Side-chain changes in a nanobody designed against caspase recruitment domain-containing protein 19

The target is caspase recruitment domain-containing protein 19 from Euteleosteomorpha.

Target sequence: MTDLDDYHEQLQKDAHFLCSDQRMDTELVDRLVLQLNRIYPQILSDKEAHRFRNQSVPTKVRLAELLKHLNEKGEESCHEFYRGLHIHAEDIYYSLPSRVRQRGENT

Starting nanobody, numbered sequentially along the chain: QVQLVETGGGLVQPGGSLKLSCAASGSSFSIPSWGWYRQAPGKQRELVATMVFFGGGHSEDSVKGRFTISRDNAKNTVYLQMNSLKPEDTAVYYCNALIFGDDLEEYWGQGTQVTVSS

In silico complex, binder last:
Amino acid sequence: MTDLDDYHEQLQKDAHFLCSDQRMDTELVDRLVLQLNRIYPQILSDKEAHRFRNQSVPTKVRLAELLKHLNEKGEESCHEFYRGLHIHAEDIYYSLPSRVRQRGENT
Amino acid sequence: QVQLVETGGGLVQPGGSLKLSCAASGSSFSIPSWGWYRQAPGKQRELVATMVFFGGGHSEDSVKGRFTISRDNAKNTVYLQMNSLKPEDTAVYYCNALIFGDDLEEYWGQGTQVTVSS
């Protein structure tokens, strides 16, 4: 076991930031959902991917529900979300509270 | 529409404690996602602690072990328990809430001053 937070604990730290960040737009959220649906083994089933890409639901609401769902699915699902975020939105990934060091790294 | 009101700031000695409160008032709404931020003079606003609607509270490394976020959903209120306060904790503390409605809405409080000095 590591001394670092696991991915679902990291998601709980980061979710408020992710839901408030304007860079988490519709195209990015859709891309993340599709990646989670298309990897092997699937993190999101076809039915789940359809749910989280429902255009009648505002993007930030869909994002909040997605993050809740992944947290409930467990560690592997959260890990794959971060992998997808790192691939598709590196700038957001490195700005997350779980990735930013508070002490001394800016001096 | 929704207003956030922080209370509990003030002057305290090093090693002392304070408990900040932030109450959301307004129309009926879902359980918020909460954040506490602080800004010292001449510095950038920084995240201190969060409590997302589906999870527990988390405090940032700079205050971990000393500050604890909690909530009372019946009162739509978030708290920040601040123990072992140090002069470097001196800042204006802001609460932030993300509230589910037809869209996700973000609200900020006016801020409350915390001063740690002997």

All structures and effects on binding are computed predictions, not measurements.

The W34F change, in CDR1, is predicted to compromise affinity for the target severely. Binder Trp34 only grazes target His16, yet with phenylalanine there the nanobody has no reliable placement. So slight a contact does not explain the loss; the larger ring may support the nanobody's own fold. The starting design remains the running best.

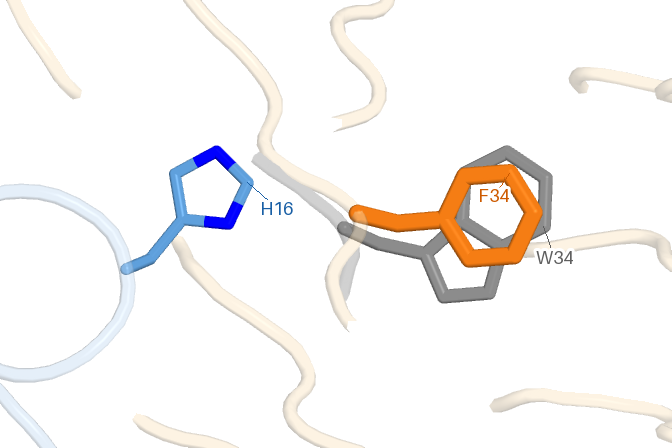
W34F beside target His16, with the old side chain in gray, the new one in orange and target residues in blue. Throughout, dashed lines are the polar contacts of just the one model drawn; the description keeps to bonds found in a majority of the models.

The model suggests that S33L, also in CDR1, leaves affinity far lower than before. Binder Ser33 hydrogen-bonds to His16 on a target helix, whereas the variant finds no settled binding mode. Leucine has no hydroxyl to make that bond, and its bulk may crowd the histidine.

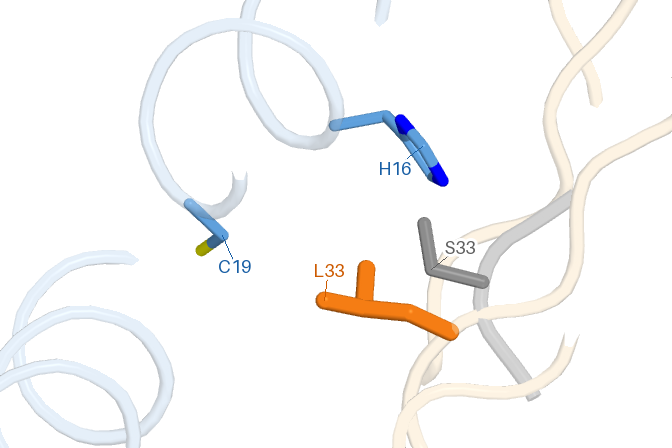
S33L with target His16 and Cys19.

With N96H and F100P together in CDR3, the binder is predicted to hold the target more tightly. Binder His96 retains the hydrogen bond that Asn96 makes to target His16 and also packs against that residue. Pro100 gives up the contacts of Phe100 with target Val61 and Ala64, while binder Asp103 gains packing on target Lys60 and hydrogen bonds to the backbone of Lys60 and Val61. This variant alone cannot apportion the credit, and both changes enter the running best.

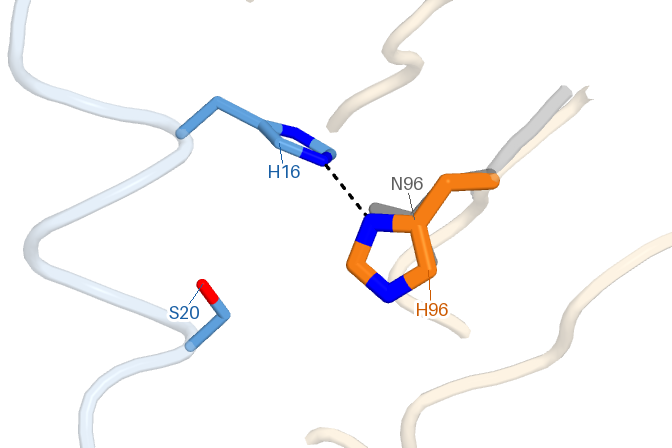
N96H with target His16 and Ser20.

There is reason to expect that D103R, in CDR3, makes binding much weaker. Binder Asp103 lies against target Pro58 and Lys60 and hydrogen-bonds to the backbone of Lys60 and Val61. With arginine, no convincing complex emerges. A short carboxylate can accept bonds from backbone amides, a role that a long, positively charged donor probably cannot fill.

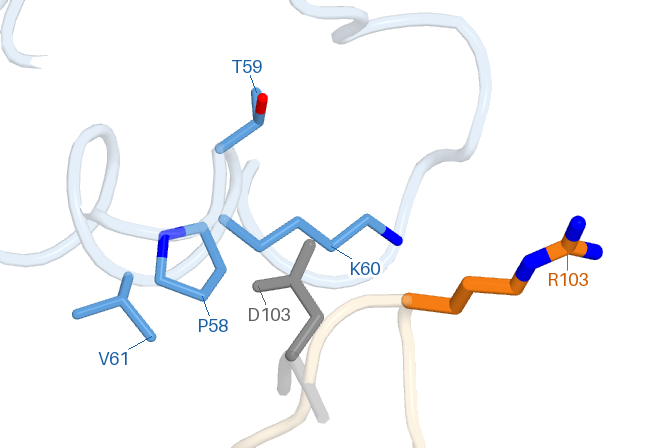
D103R with target Pro58, Thr59, Lys60 and Val61.

The P100F variant of the binder gains predicted affinity. Pro100 has no persistent target contact, whereas the restored phenylalanine covers target Cys19, Val61 and Ala64, a nonpolar patch suited to an aromatic ring. The backbone of binder Gly56 gains a hydrogen bond to target Gln12 and binder His58 meets target Glu9, although Asp103 loses its recently acquired contacts. This variant becomes the running best. It differs from the start only by N96H, which shows that His96 is favorable in its own right.

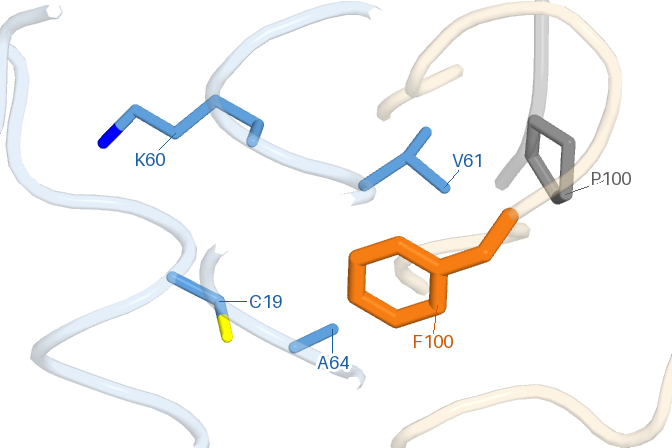
P100F with target Cys19, Lys60, Val61 and Ala64.

The paired changes G55A in CDR2 and L104I in CDR3 sharply reduce computed affinity. Ala55 packs against target Gln12, which Gly55 only brushes, and Ile104 touches target Lys60 as Leu104 does. However, binder Gly56 loses its backbone bond to Gln12, and binder Phe100 loses contact with target Val61. The loop may need glycine's flexibility, or the branching of isoleucine may disturb nearby packing; the two effects are not separated.

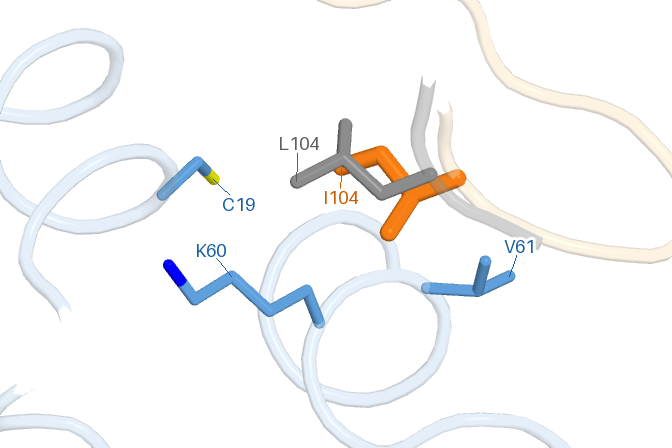
L104I with target Cys19, Lys60 and Val61.

The model suggests that S33E leaves affinity far below that of the running best. The hydrogen bond from binder Ser33 to target His16 gives way to a complex with no dependable arrangement. Glutamate can accept hydrogen bonds, so polarity alone appears insufficient here, and its length or charge may be the obstacle.

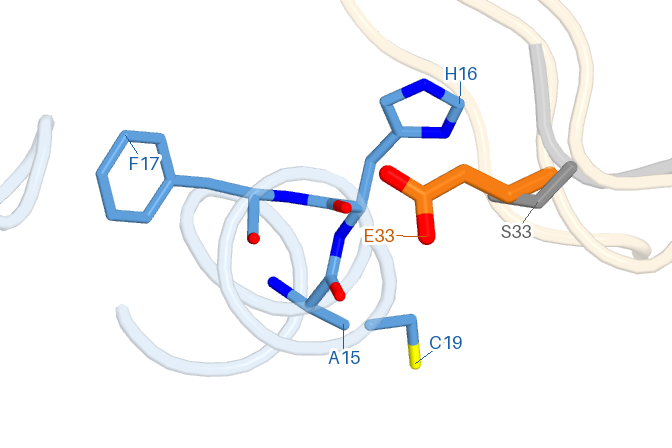
S33E with target Ala15, His16, Phe17 and Cys19.

Carrying S33Y in CDR1 and F54H in CDR2, the binder is expected to hold the target much more loosely. In the running best, Ser33 bonds to target His16, and Phe54 rests among target Ala15, Leu67, Lys68 and Asn71. The variant cannot be positioned with confidence. Tyrosine may be too large for the first site and histidine too polar for the second, and either could account for the loss.

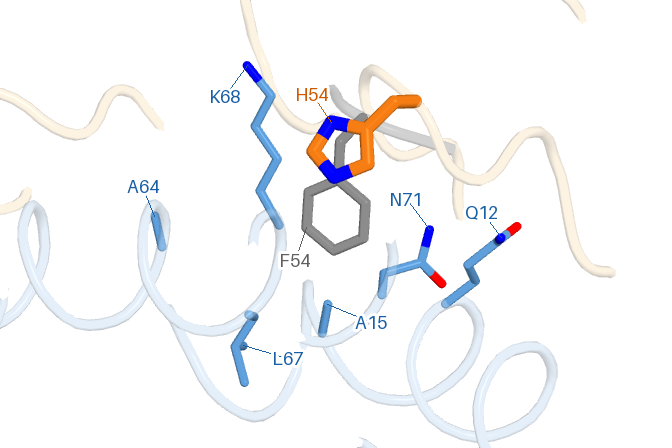
F54H with target Gln12, Ala15, Ala64, Leu67, Lys68 and Asn71.

There is reason to expect that T50Y in CDR2, combined with L98Q in CDR3, makes binding far weaker. Binder Thr50 and Leu98 both lie against target His16, and Leu98 also reaches target Cys19 and Ser20. No well-defined complex survives the pair. A bulky ring at 50 could crowd the histidine, while an amide at 98 could spoil nonpolar packing, but neither change is tested alone.

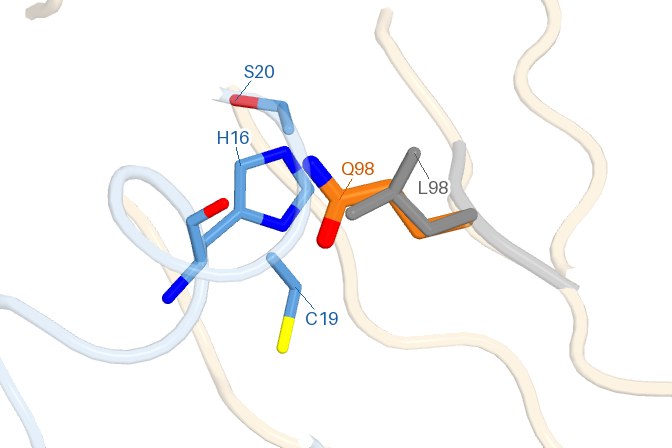
L98Q with target His16, Cys19 and Ser20.

The T50E variant loses much of its predicted affinity. The compact binder threonine fits against target His16, whereas glutamate leaves the nanobody's placement uncertain. A plausible reading is that this site has little room for a longer side chain, particularly one whose charge would be partly buried.

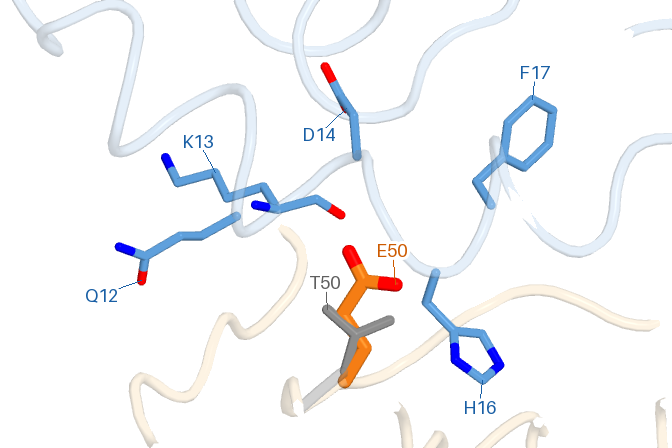
T50E with target Gln12, Lys13, Asp14, His16 and Phe17.

The CDR2 changes F53V and F54V together greatly compromise modelled affinity. Binder Phe53 contacts target Ala64 and Lys68, and Phe54 spans target Ala15, Leu67, Lys68 and Asn71. With two valines, no credible binding mode remains. Valine is still hydrophobic, so at least one of these positions probably needs the reach or flat surface of a ring.

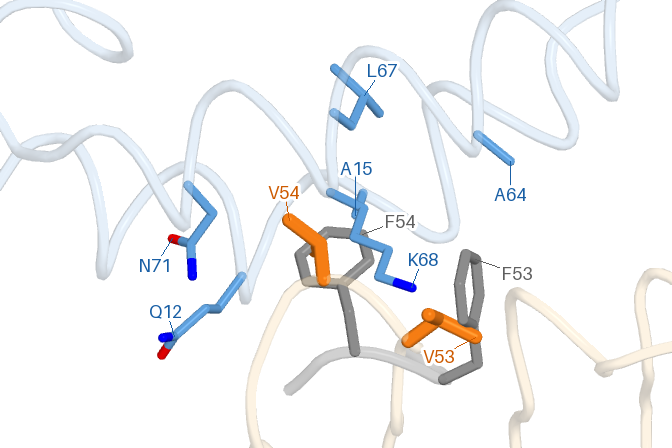
F53V and F54V with target Gln12, Ala15, Ala64, Leu67, Lys68 and Asn71.

The model suggests that F54G with G55Y leaves affinity much lower than before. The pair effectively moves an aromatic ring one step along CDR2, from the well-packed site of Phe54 to a position that only skims target Gln12. The resulting complex is poorly defined. Tyrosine apparently cannot replace the missing ring from there, and the loss of Gly55 may also alter the loop.

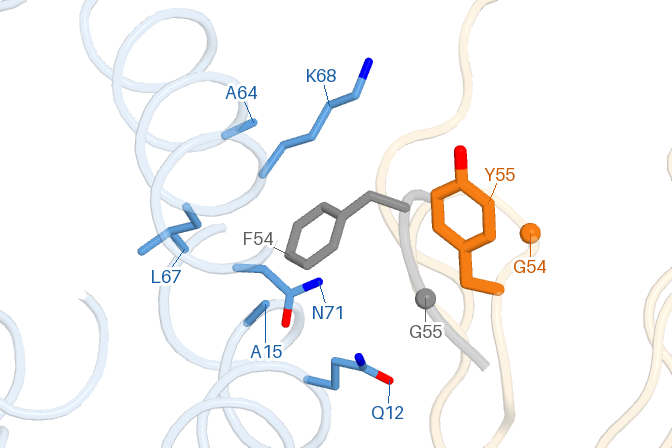
F54G and G55Y with target Gln12, Ala15, Ala64, Leu67, Lys68 and Asn71.

With W34N, the binder is predicted to hold the target far more loosely. As with phenylalanine at this position, a marginal contact with target His16 is replaced by no clear docking at all. The failure of both an aromatic and a small polar substitute is consistent with a structural role for binder Trp34, although the contacts do not establish one.

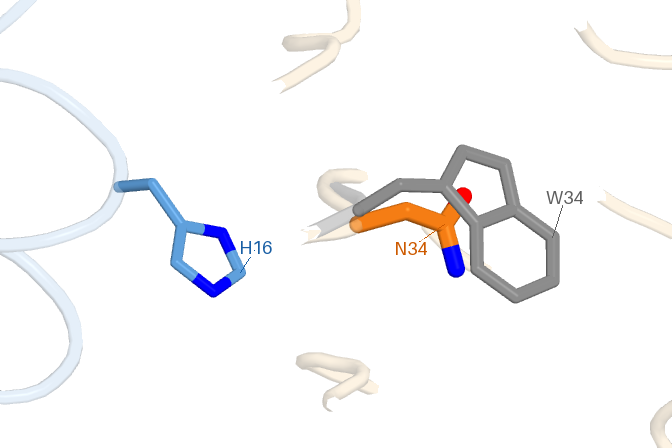
W34N with target His16.

There is reason to expect that F53D with H96N makes binding much weaker. The changes remove the binder rings that lie on target Ala64 and Lys68 and on target His16, respectively, and the variant has no reliable placement. Because the starting design forms a defined interface with Asn96 and differs from this variant only at 53, the aspartate is the likely cause of the collapse. A negative charge near target Lys68 seems a poor exchange for aromatic packing.

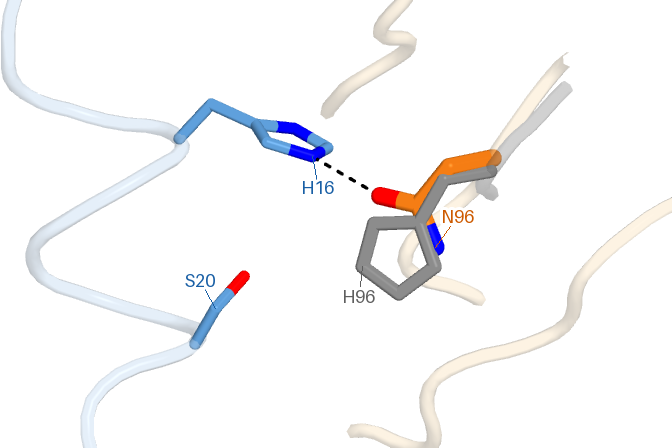
H96N with target His16 and Ser20.

The F54H variant, now without an accompanying change, loses predicted affinity by a wide margin. The packing of binder Phe54 on target Ala15, Leu67, Lys68 and Asn71 gives way to an unresolved complex. This change is therefore damaging even without S33Y. Histidine keeps a ring but is smaller and more polar, which suggests that the site favors a large nonpolar face.

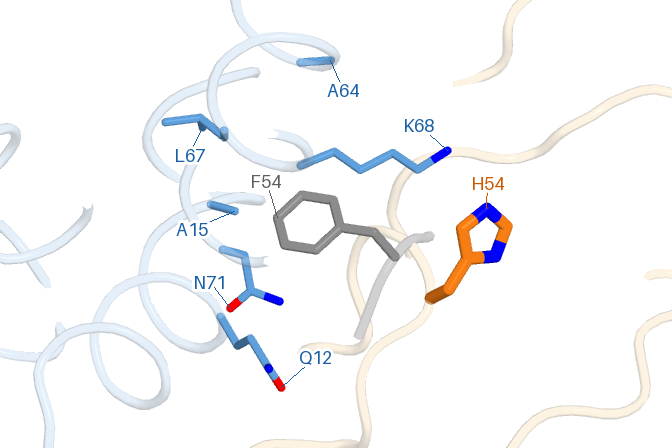
F54H with target Gln12, Ala15, Ala64, Leu67, Lys68 and Asn71.

The P32F change, in CDR1, boosts predicted affinity substantially. Binder Pro32 makes no lasting target contact, whereas Phe32 settles onto target Ala15, Cys19 and Ala64, whose small side chains plausibly leave room for a ring. Binder Ser33, Val52 and Leu104 gain packing on target His16, Gln12 and Cys19, respectively. In exchange, binder Phe53 releases Ala64, Phe54 releases Ala15, and binder Leu47 loses contact with target Pro97. The new ring appears to take over the two alanines from its neighbors, and the change is carried into the running best.

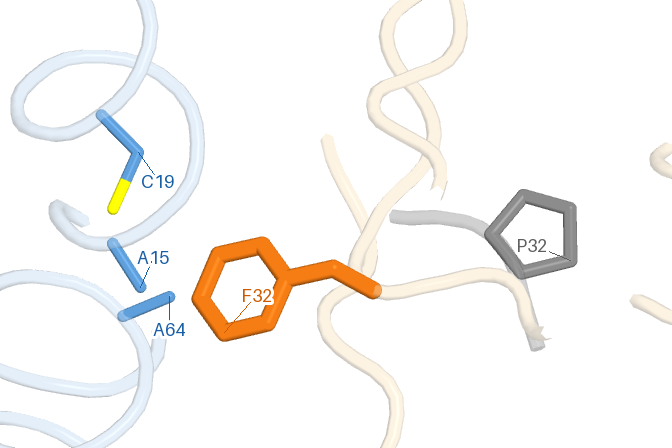
P32F with target Ala15, Cys19 and Ala64.

The model suggests that S33N leaves affinity far lower than in this new running best. Asn33 still packs against target His16 but lacks the serine's hydrogen bond. Binder Thr50 also loses a bond to the backbone of target Lys13, and binder Leu98 loses contact with target Cys19, while binder His58 gains a bond to target Gln12. Like every other replacement tried at 33, asparagine is larger than serine, which points to a tight limit on space.

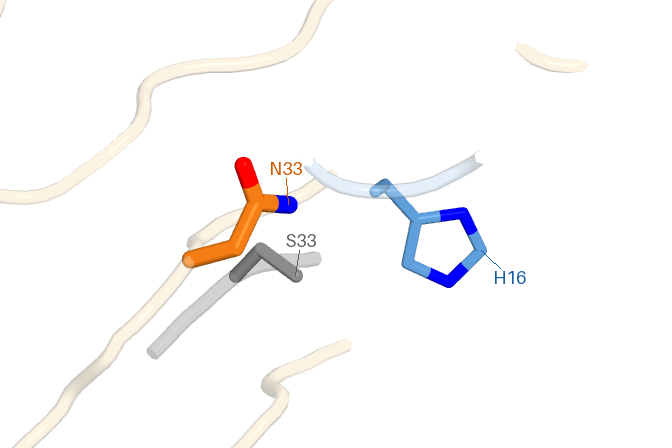
S33N with target His16.

The best design overall carries P32F and N96H. Its interface is modelled with confidence, and its predicted binding is far better than that of the start.

Final sequence: QVQLVETGGGLVQPGGSLKLSCAASGSSFSIFSWGWYRQAPGKQRELVATMVFFGGGHSEDSVKGRFTISRDNAKNTVYLQMNSLKPEDTAVYYCHALIFGDDLEEYWGQGTQVTVSS

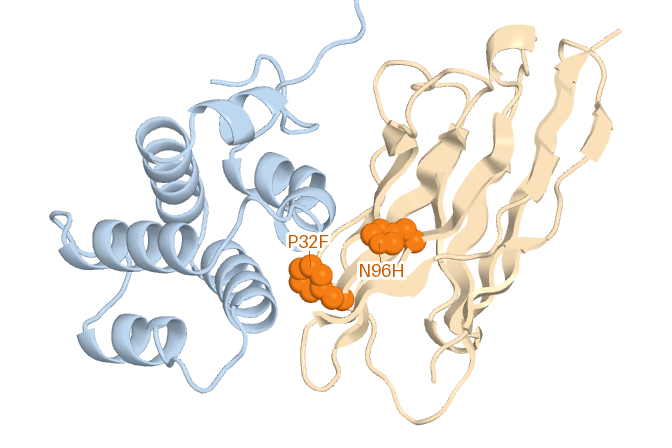
The whole final complex, with the target in pale blue, the binder in pale orange and the changed side chains, Phe32 and His96, as orange spheres.

The predictions favor a binder that closely surrounds target His16 and covers the adjoining nonpolar surface. Around His16, they favor a small hydrogen-bonding serine at binder position 33, a compact threonine at 50 and a histidine at 96 that both bonds and packs, with Leu98 alongside. On the patch formed by target Ala15, Cys19 and Ala64, they favor phenylalanines at binder positions 32 and 100. Binder Phe53 and Phe54 extend this aromatic cover to target Lys68, and Phe54 also reaches Gln12, Leu67 and Asn71. Binder Asp103 and Leu104 meet target Pro58 and Lys60, respectively.

The predictions disfavor larger side chains at binder positions 33 and 50, smaller or more polar ones at 53 and 54, arginine at 103, and replacement of Trp34 despite its slight contact. They also lean toward retaining Gly55, Leu98 and Leu104, although the evidence for these three comes only from paired changes.